# Nanobody mutations at a mostly helical site on a putative Leptospira cyclase

Target, a putative cyclase from Leptospira or possibly one domain of it: MSHIYLNHLLKSDTPSYANNGKLEINRTRSIKNGDTSNETELLFSNHMGTHIDAPFHFGDDGKALDEYPPDFWICEVPYTIEYFAAPEEILSLEVLFPFLEKIPKNADILILKTGFEKYRTTNLEYYCFQNPAIEPNVGLWLRKNRKLKFFGFDYISLSSRAHRNMGKESHRAFLSETLGGVSIEGDPILLIEDMKLSELGKTLNKLIVSPFLFEKADGAPVTVLAELKN

Starting nanobody: QVQLQESGGGLVQAGGSLRLSCAASGTSLKRDAVGWYRQAPGKERELVASIFIYGITLYADSVKGRFTISRDNAKNTVYLQMNSLKPEDTAVYYCAVSRAPYSFGKGTVDYWGQGTQVTVSS

Structure prediction before any mutation:
């Protein structure tokens, strides 16, 4: 068994959706400058870098991250889909259905590897503004027909600046109790956005999803530790 | 020109059943979001049921278990089977189509039918 991270390191140049995030990493004490210790203050938007969206993000009646028990964060049956996505592509239910129907009924996390990660360091306009978007009915289908706790992917957000209104409805489809005034069947599926999947070449055995926990968190940066099969 | 033709409304006793039909011309319903809305006197128009591809259906809580939405792509027609009808189901029922395959709210409707009256007597 080998282990990898599926999250990006949080860095001063970490990209954010539509460049809306703020991240400051300030060394407030430095041994090299004569201090007795190295100390750092962080200021960051909680929905940037590799991060998780809680149901509370899109509904006051949704659970925040601190309302989930520890065992919730353990994924025993991960499933990976590879689908190459183009800039601004809409990932429709019709296009994805042949892949989605193959998800095991007992899968607890779905990982979508699109290869869009390649733009994260090479073309920030594509990565932050022209990312792929997921249709809302993908979320509805998954919640009704599978038992997923999480859906993770290697692009900046479930929303795309190119398709802003659809992005809001997609977040609601995965995270909320209602869509268009009617109840959504099945439990919410928490979203893990901006994942590092380039090193993922072998079948996943287990995942630990470890968010930065704080009171009533609507989302947070997340460490994702993956165990690979031999 | 897109046209939606509803049929199947009428007067029925409580506990009875009706089947509404919505036949489309000028467009194919195969990939569209198709819904049934209803409007009772003095109330706002509300979503009753919606259907998409691959088995996705949505129902208002007030009709779950009693109403079933279905689609026949060969006939380009959507149906609403209404069972165990109650006087509270009395309303004008509208077929609605959105070209966006993910649209679920009334503000996203591109085409409305003329409406068909359903009256449930006690």
């Amino acid at each position: 068994m080998s282990h990898i991270y599926l999250n990006h390191l949080l860095k001063s140049d970490t990209p954010s959706y539509a460049n809306n995030g703020k991240l400051e990493i300030n060394r407030t004490r430095s041994i090299k400058n004569g201090d007795t210790s190295n100390e750092t203050e962080l200021l960051f938007s909680n929905h940037m870098g590799t991060h998780i969206d809680a149901p509370f993000h899109f509904g006051d009646d949704g659970k925040a991250l601190d309302e989930y028990p520890p065992d919730f964060w353990i994924c025993e049956v991960p499933y990976t889909i590879e689908y190459f996505a183009a800039p601004e592509e809409i990932l429709s239910l019709e296009v994805l259905f042949p892949f989605l129907e193959k998800i095991p009924k007992n899968a607890d996390i779905l990982i979508l590897k699109t290869g869009f990660e390649k733009y994260r360091t090479t073309n920030l306009e594509y990565y932050c503004f022209q990312n792929p978007a997921i249709e809302p009915n993908v979320g509805l289908w998954l919640r009704k027909n599978r038992k997923l706790k999480f859906f993770g992917f290697d692009y900046i957000s479930l929303s795309s600046r190119a398709h802003r209104n659809m992005g809001k409805e997609s977040h609601r489809a995965f995270l909320s109790e209602t869509l268009g005034g009617v109840s959504i069947e099945g439990d919410p599926i928490l979203l893990i956005e901006d994942m590092k999947l380039s090193e993922l070449g072998k079948t996943l055995n287990k995942l630990i999803v470890s968010p930065f926990l704080f009171e009533k968190a609507d989302g947070a940066p997340v460490t994702v530790l993956a165990e690979l099969k031999n | 020109q897109v046209q939606l033709q509803e049929s199947g409304g009428g007067l029925v006793q409580a506990g009875g059943s009706l089947r509404l039909s919505c036949a489309a011309s000028g467009t194919s319903l195969k990939r569209d979001a198709v819904g049934w809305y209803r409007q009772a006197p003095g109330k706002e128009r509300e979503l009753v049921a919606s259907i998409f591809i691959y088995g996705i259906t949505l129902y208002a809580d007030s009709v779950k278990g009693r109403f079933t939405i279905s689609r026949d792509n060969a006939k380009n027609t959507v149906y609403l089977q209404m069972n165990s009808l109650k006087p509270e189901d009395t309303a004008v029922y509208y077929c609605a189509v959105s070209r966006a395959p993910y649209s679920f709210g009334k503000g996203t409707v591109d085409y409305w039918g003329q409406g068909t009256q359903v009256t449930v007597s006690s």

The site comprises target helices bearing Leu93, Glu94 and Phe97, residues from Pro136 to Lys144, and residues from Asn165 to Arg172, plus the loop residues Glu135 and Leu179 to Ile184. The nanobody meets it mainly through its CDR2 and CDR3 loops. Numbering is sequential along each chain, not by an antibody scheme.

All structures and binding outcomes come from computational prediction of the interface, not from measurement. Each variant is compared with the baseline, the best design up to that point.

## CDR3 and CDR2 across the target helices

Ala100→Ile with Gly105→Arg, both in CDR3, is predicted to improve binding and becomes the baseline. Position 100 makes no stable contact with either side chain, whereas Arg105 forms a salt bridge to target Glu169 that glycine cannot. Nearby, binder Phe104 loses contact with target Leu140 and Leu179. The charge pair is the likelier source of the gain, but the mutations are not tested separately.

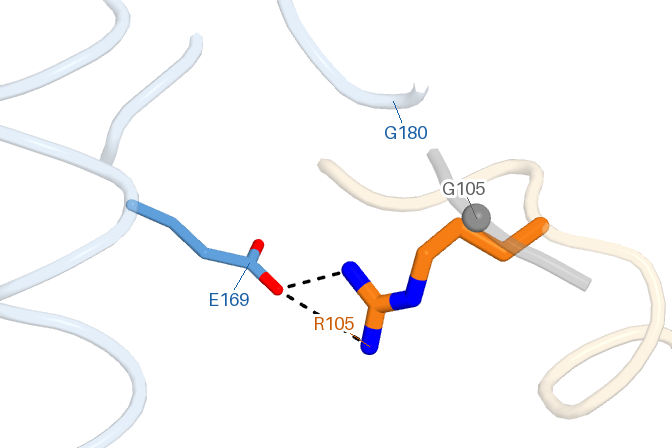
Gly105→Arg with target Glu169 and Gly180, showing the old side chain in gray, the new in orange and target residues in blue. The close-ups each come from a single predicted structure, whose polar contacts are dashed; some don't hold up in repeat predictions, and the text doesn't count them.

Tyr54→Phe with Gly55→Leu, in CDR2, is computed to be unfavorable and is discarded. Phe54 still lies against target Leu93, Glu94 and Phe97 but lacks the backbone hydrogen bond linking Tyr54 to target Trp141. Leu55 only grazes target Lys144, with which Gly55 shares a backbone hydrogen bond. Either polar loss could contribute.

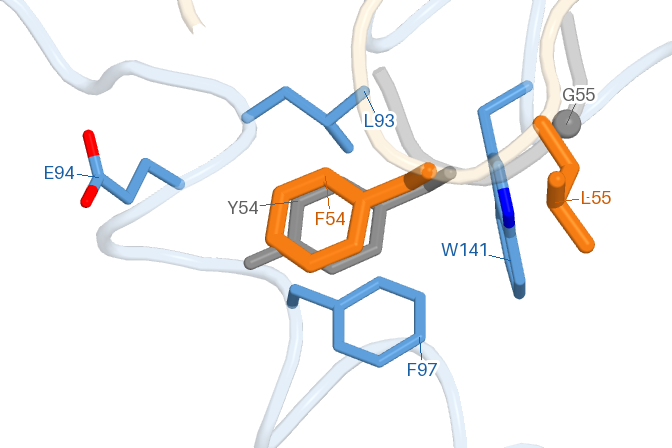
Tyr54→Phe and Gly55→Leu with target Leu93, Glu94, Phe97 and Trp141.

## CDR3 between Glu135 and Leu179

With Tyr102→Trp, predicted affinity rises, and the mutation is kept. Tryptophan retains the tyrosine's contacts with target Glu135, Pro136, Asn137 and Met166 and also reaches Glu169, while binder Phe104 regains target Leu179. The larger ring probably bridges the two helices more fully.

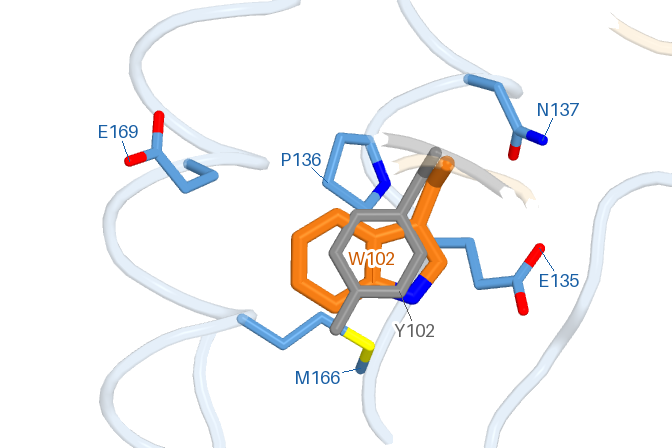
Tyr102→Trp with target Glu135, Pro136, Asn137, Met166 and Glu169.

Phe104→Ile ranks better and joins the baseline. Phenylalanine rests on target Pro136 and Leu179, yet isoleucine has no persistent contact. Elsewhere, binder Phe52 gains target Asn137 and Leu140, and binder Pro101 forms a backbone hydrogen bond with Asn137, which Trp102 no longer touches. The smaller residue may let its neighbors settle closer.

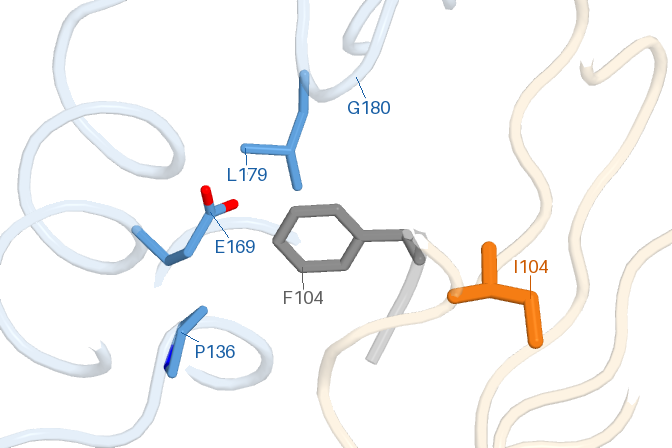
Phe104→Ile with target Pro136, Glu169, Leu179 and Gly180.

The reversion Trp102→Tyr is predicted to impair binding, so tryptophan stays. Tyrosine holds target Glu135, Pro136 and Met166 but falls short of Glu169. A close approach of like charges, binder Arg105 and target Arg172, also disappears, apparently without offsetting the reduced coverage.

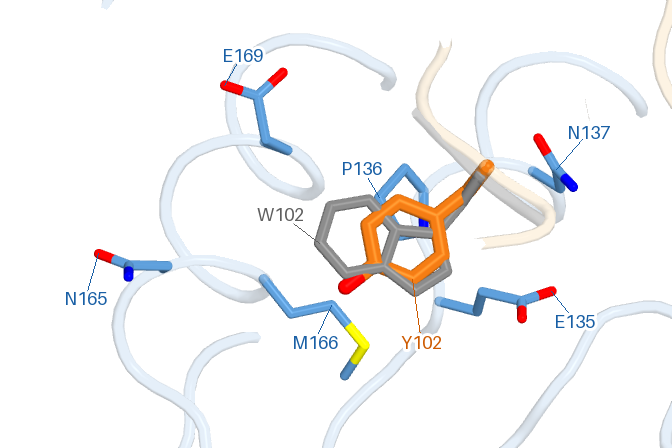
Trp102→Tyr with target Glu135, Pro136, Asn137, Asn165, Met166 and Glu169.

## CDR2 around Leu140

Phe52→Tyr is computed to be favorable and is carried forward. Both rings sit against target Asn137 and Leu140. The added hydroxyl shows no new hydrogen bond to the target, so the contacts leave the gain unexplained.

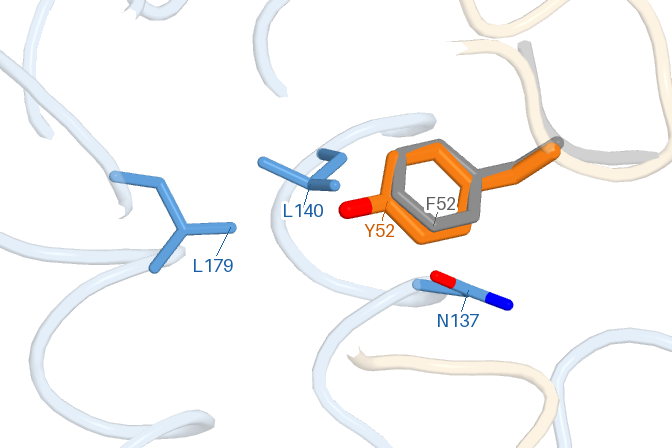
Phe52→Tyr with target Asn137, Leu140 and Leu179.

Leu58→Asp ranks far worse and is rejected. Leucine fits among target Leu140, Leu179, Val182, Ser183 and Ile184, whereas the aspartate variant has no reliably predicted binding mode. Burying a carboxylate in this largely nonpolar patch would probably cost hydration with little in return.

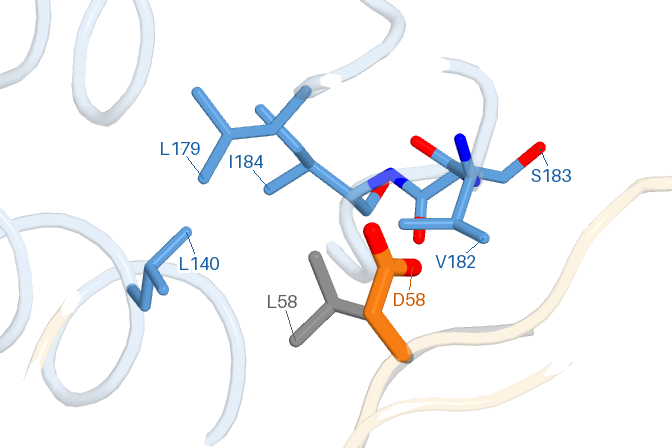
Leu58→Asp, overlaid on the baseline pose, with target Leu140, Leu179, Val182, Ser183 and Ile184.

With Leu58→Phe, predicted affinity falls steeply, and leucine is retained. Again the complex cannot be modelled with confidence. Phenylalanine is hydrophobic but larger and flatter than leucine, so the two substitutions together suggest that this patch selects for shape as well as nonpolar character.

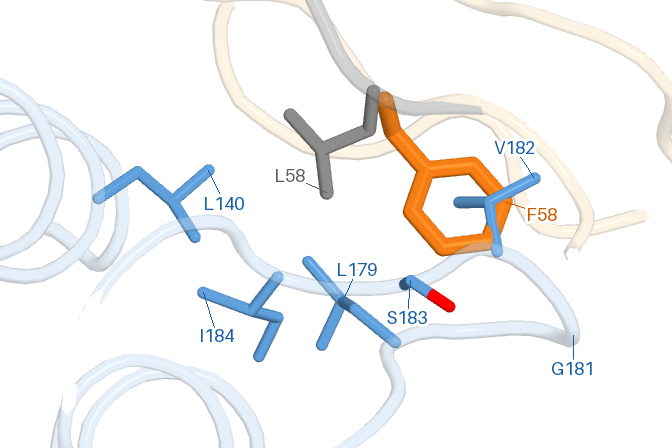
Leu58→Phe, overlaid on the baseline pose, with target Leu140, Leu179, Gly181, Val182, Ser183 and Ile184.

## CDR3 beside Asn137

Pro101→Thr leaves predicted binding essentially unchanged and is not adopted. Threonine preserves the backbone hydrogen bond with target Asn137 and adds a hydrogen bond to target Glu135. The new bond may merely replace one to water, or be offset by the loss of proline's rigidity.

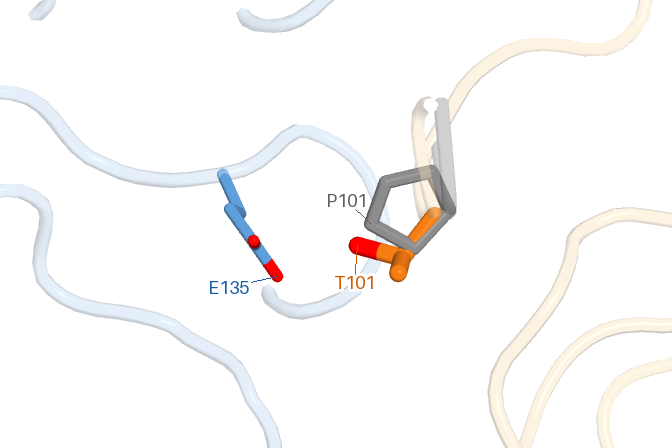
Pro101→Thr with target Glu135.

## CDR2 from Leu93 to Leu140

Ile53→Ser with Tyr54→Trp is computed to be strongly unfavorable and is dropped. Trp54 meets the same target residues as tyrosine: Leu93, Glu94 and Phe97. Ser53, however, only brushes target Leu93 and Asn137, where isoleucine packs against Leu93, and binder Tyr52 loses target Asn137 and Leu140. Lost nonpolar surface at 53, extra bulk at 54, or both may unseat the loop.

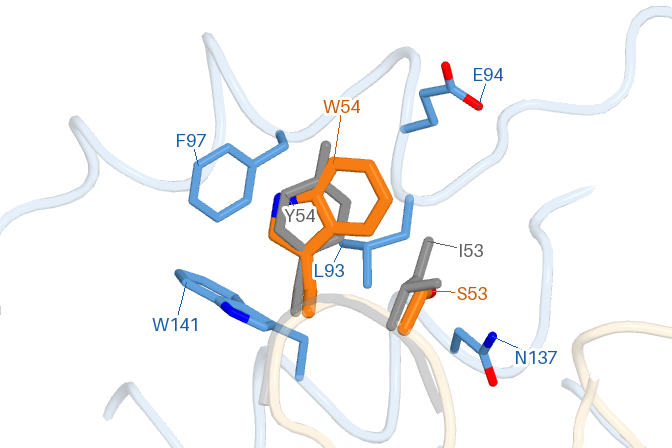
Ile53→Ser and Tyr54→Trp with target Leu93, Glu94, Phe97, Asn137 and Trp141.

Tyr52→Gly is predicted to impair binding severely, leaving the baseline as it is. No dependable placement of the nanobody emerges. Glycine removes the ring that covers target Asn137 and Leu140, and may also make CDR2 more flexible.

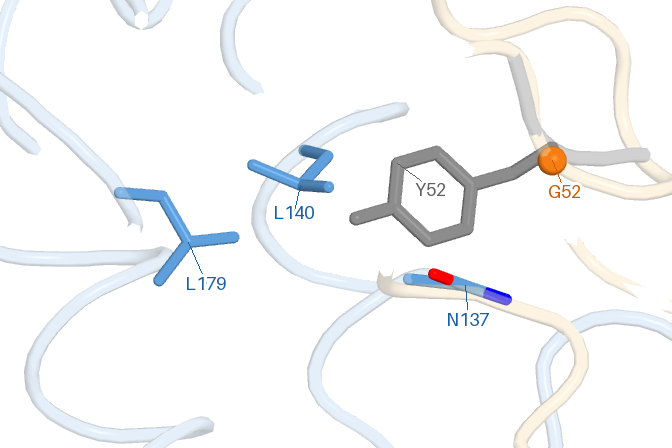
Tyr52→Gly, overlaid on the baseline pose, with target Asn137, Leu140 and Leu179.

Tyr54→Ser ranks much worse and is set aside. Its binding geometry is too uncertain to assign contacts. Serine keeps a hydroxyl but is presumably too short to span target Leu93, Glu94 and Phe97 as tyrosine does.

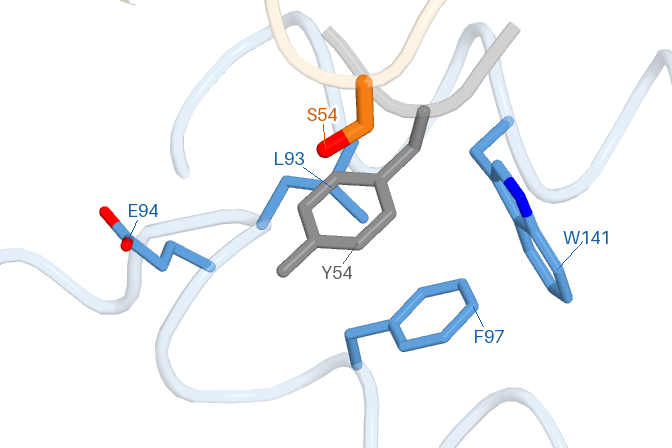
Tyr54→Ser, overlaid on the baseline pose, with target Leu93, Glu94, Phe97 and Trp141.

## CDR3 against Met166

Trp102→Tyr, now on the baseline containing Tyr52, lowers predicted affinity and is not kept. Tyrosine touches target Asn137 but again misses Glu169. Binder Arg105 also loses its packing against Glu169, and binder Tyr52 its contact with target Leu140. The preference for tryptophan thus holds in each background examined.

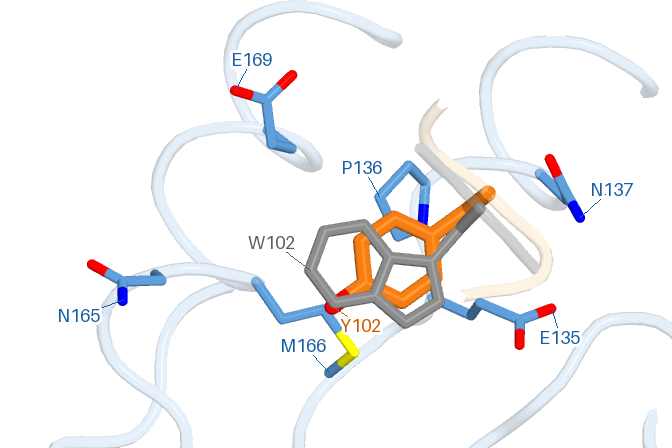
Trp102→Tyr with target Glu135, Pro136, Asn137, Asn165, Met166 and Glu169.

## CDR1 and CDR2 near Glu94 and Lys144

Arg31→Ser in CDR1 with Tyr54→Arg ranks about level with the baseline, which stands. Ser31 gives up the salt bridge to target Glu94, but Arg54 forms its own while keeping the tyrosine's contacts with target Leu93 and Phe97. Arginine's long aliphatic stem appears to substitute for the ring, at least when the positive charge at 31 is removed.

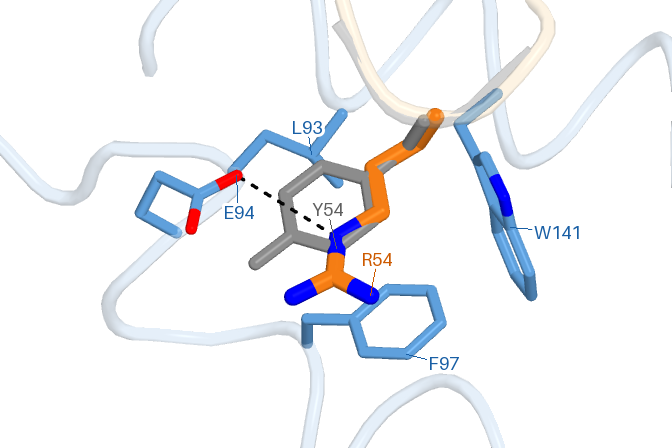
Tyr54→Arg with target Leu93, Glu94, Phe97 and Trp141.

Gly55→Asp is computed to be roughly neutral and is not taken up. The backbone hydrogen bond with target Lys144 persists, but the carboxylate forms no salt bridge to it. This position seems to contribute through its main chain.

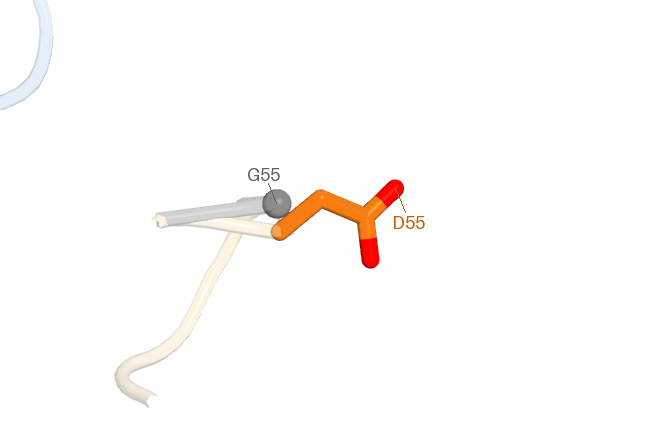
Close-up of Gly55→Asp, with no target residue near enough to be drawn.

## CDR3 beside Glu169

For Ser103→Ala, predicted affinity falls, so serine remains. Serine makes only marginal contact with target Glu169, and alanine has no lasting contact. Binder Arg105 also ceases to approach target Arg172, which should if anything help. The contacts do not explain the decline, though the hydroxyl may support the loop's shape.

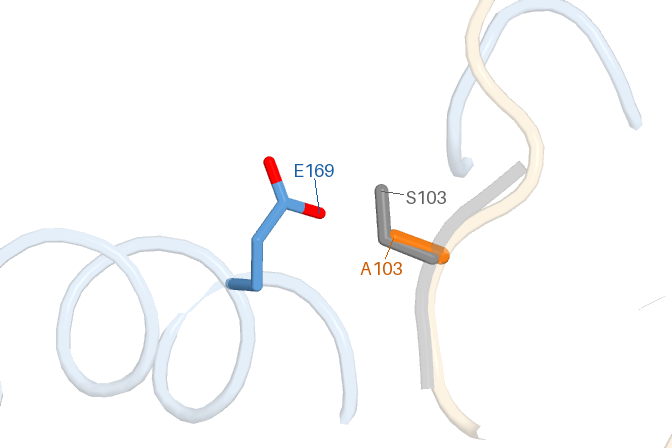
Ser103→Ala with target Glu169.

## The CDR2 side chains at 52 and 54

Tyr52→Leu with Tyr54→Ile is computed to be highly unfavorable and is discarded. The prediction settles on no trustworthy complex. Shorter, branched side chains may fail to cover target Asn137 and Leu140 from position 52, or Leu93, Glu94 and Phe97 from position 54, but their effects cannot be separated.

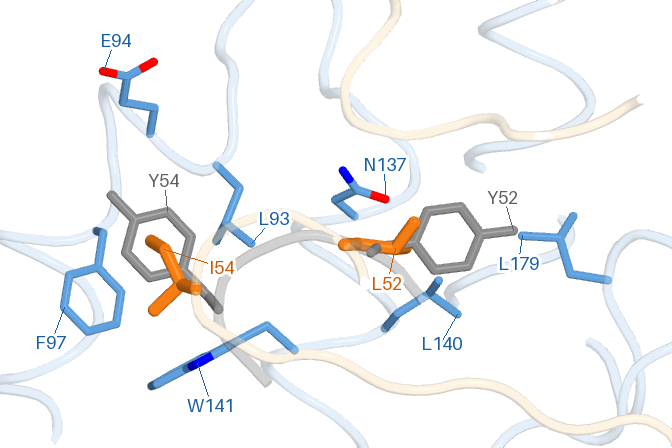
Tyr52→Leu and Tyr54→Ile with target Leu93, Glu94, Phe97, Asn137, Leu140, Trp141 and Leu179.

## The resulting interface

The best design carries Phe52→Tyr, Ala100→Ile, Tyr102→Trp, Phe104→Ile and Gly105→Arg. It ranks far better than the starting nanobody, and its interface is predicted with confidence.

Final sequence: QVQLQESGGGLVQAGGSLRLSCAASGTSLKRDAVGWYRQAPGKERELVASIYIYGITLYADSVKGRFTISRDNAKNTVYLQMNSLKPEDTAVYYCAVSRIPWSIRKGTVDYWGQGTQVTVSS

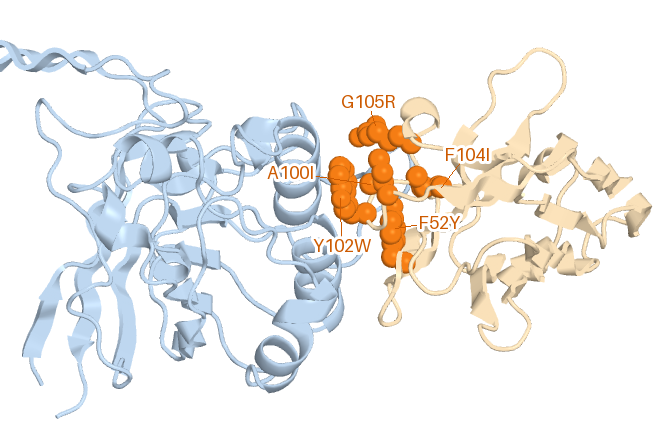
The final complex, with the target in pale blue, the binder in pale orange and side chains that differ from the start as orange spheres.

The predictions favor an interface anchored by CDR2. Position 58 suits leucine against target Leu140 and the Leu179 to Ile184 loop, and position 52 an aromatic ring, preferably tyrosine, over target Asn137 and Leu140. Position 54 appears to need enough reach to cover target Leu93 and Phe97, supplied by tyrosine or, alongside Ser31, by arginine. Both of these arrangements pair a binder arginine with target Glu94. Binder Ile53, Ile56 and Leu47 add nonpolar contacts, while Gly55, Tyr59, Asp61 and Pro101 add hydrogen bonds, although only some of these positions are probed.

In CDR3, the predictions favor tryptophan at 102, spanning target Glu135 to Glu169, serine over alanine at 103, and isoleucine over phenylalanine at 104. Arg105 complements target Glu169, but it is tested only together with Ile100 and lies near target Arg172. The changes to avoid, on computed evidence, are a negative charge or aromatic bulk at 58, very small side chains at 52 or 54, and a smaller ring at 102. Added polar groups at 55 and 101 bring no predicted benefit.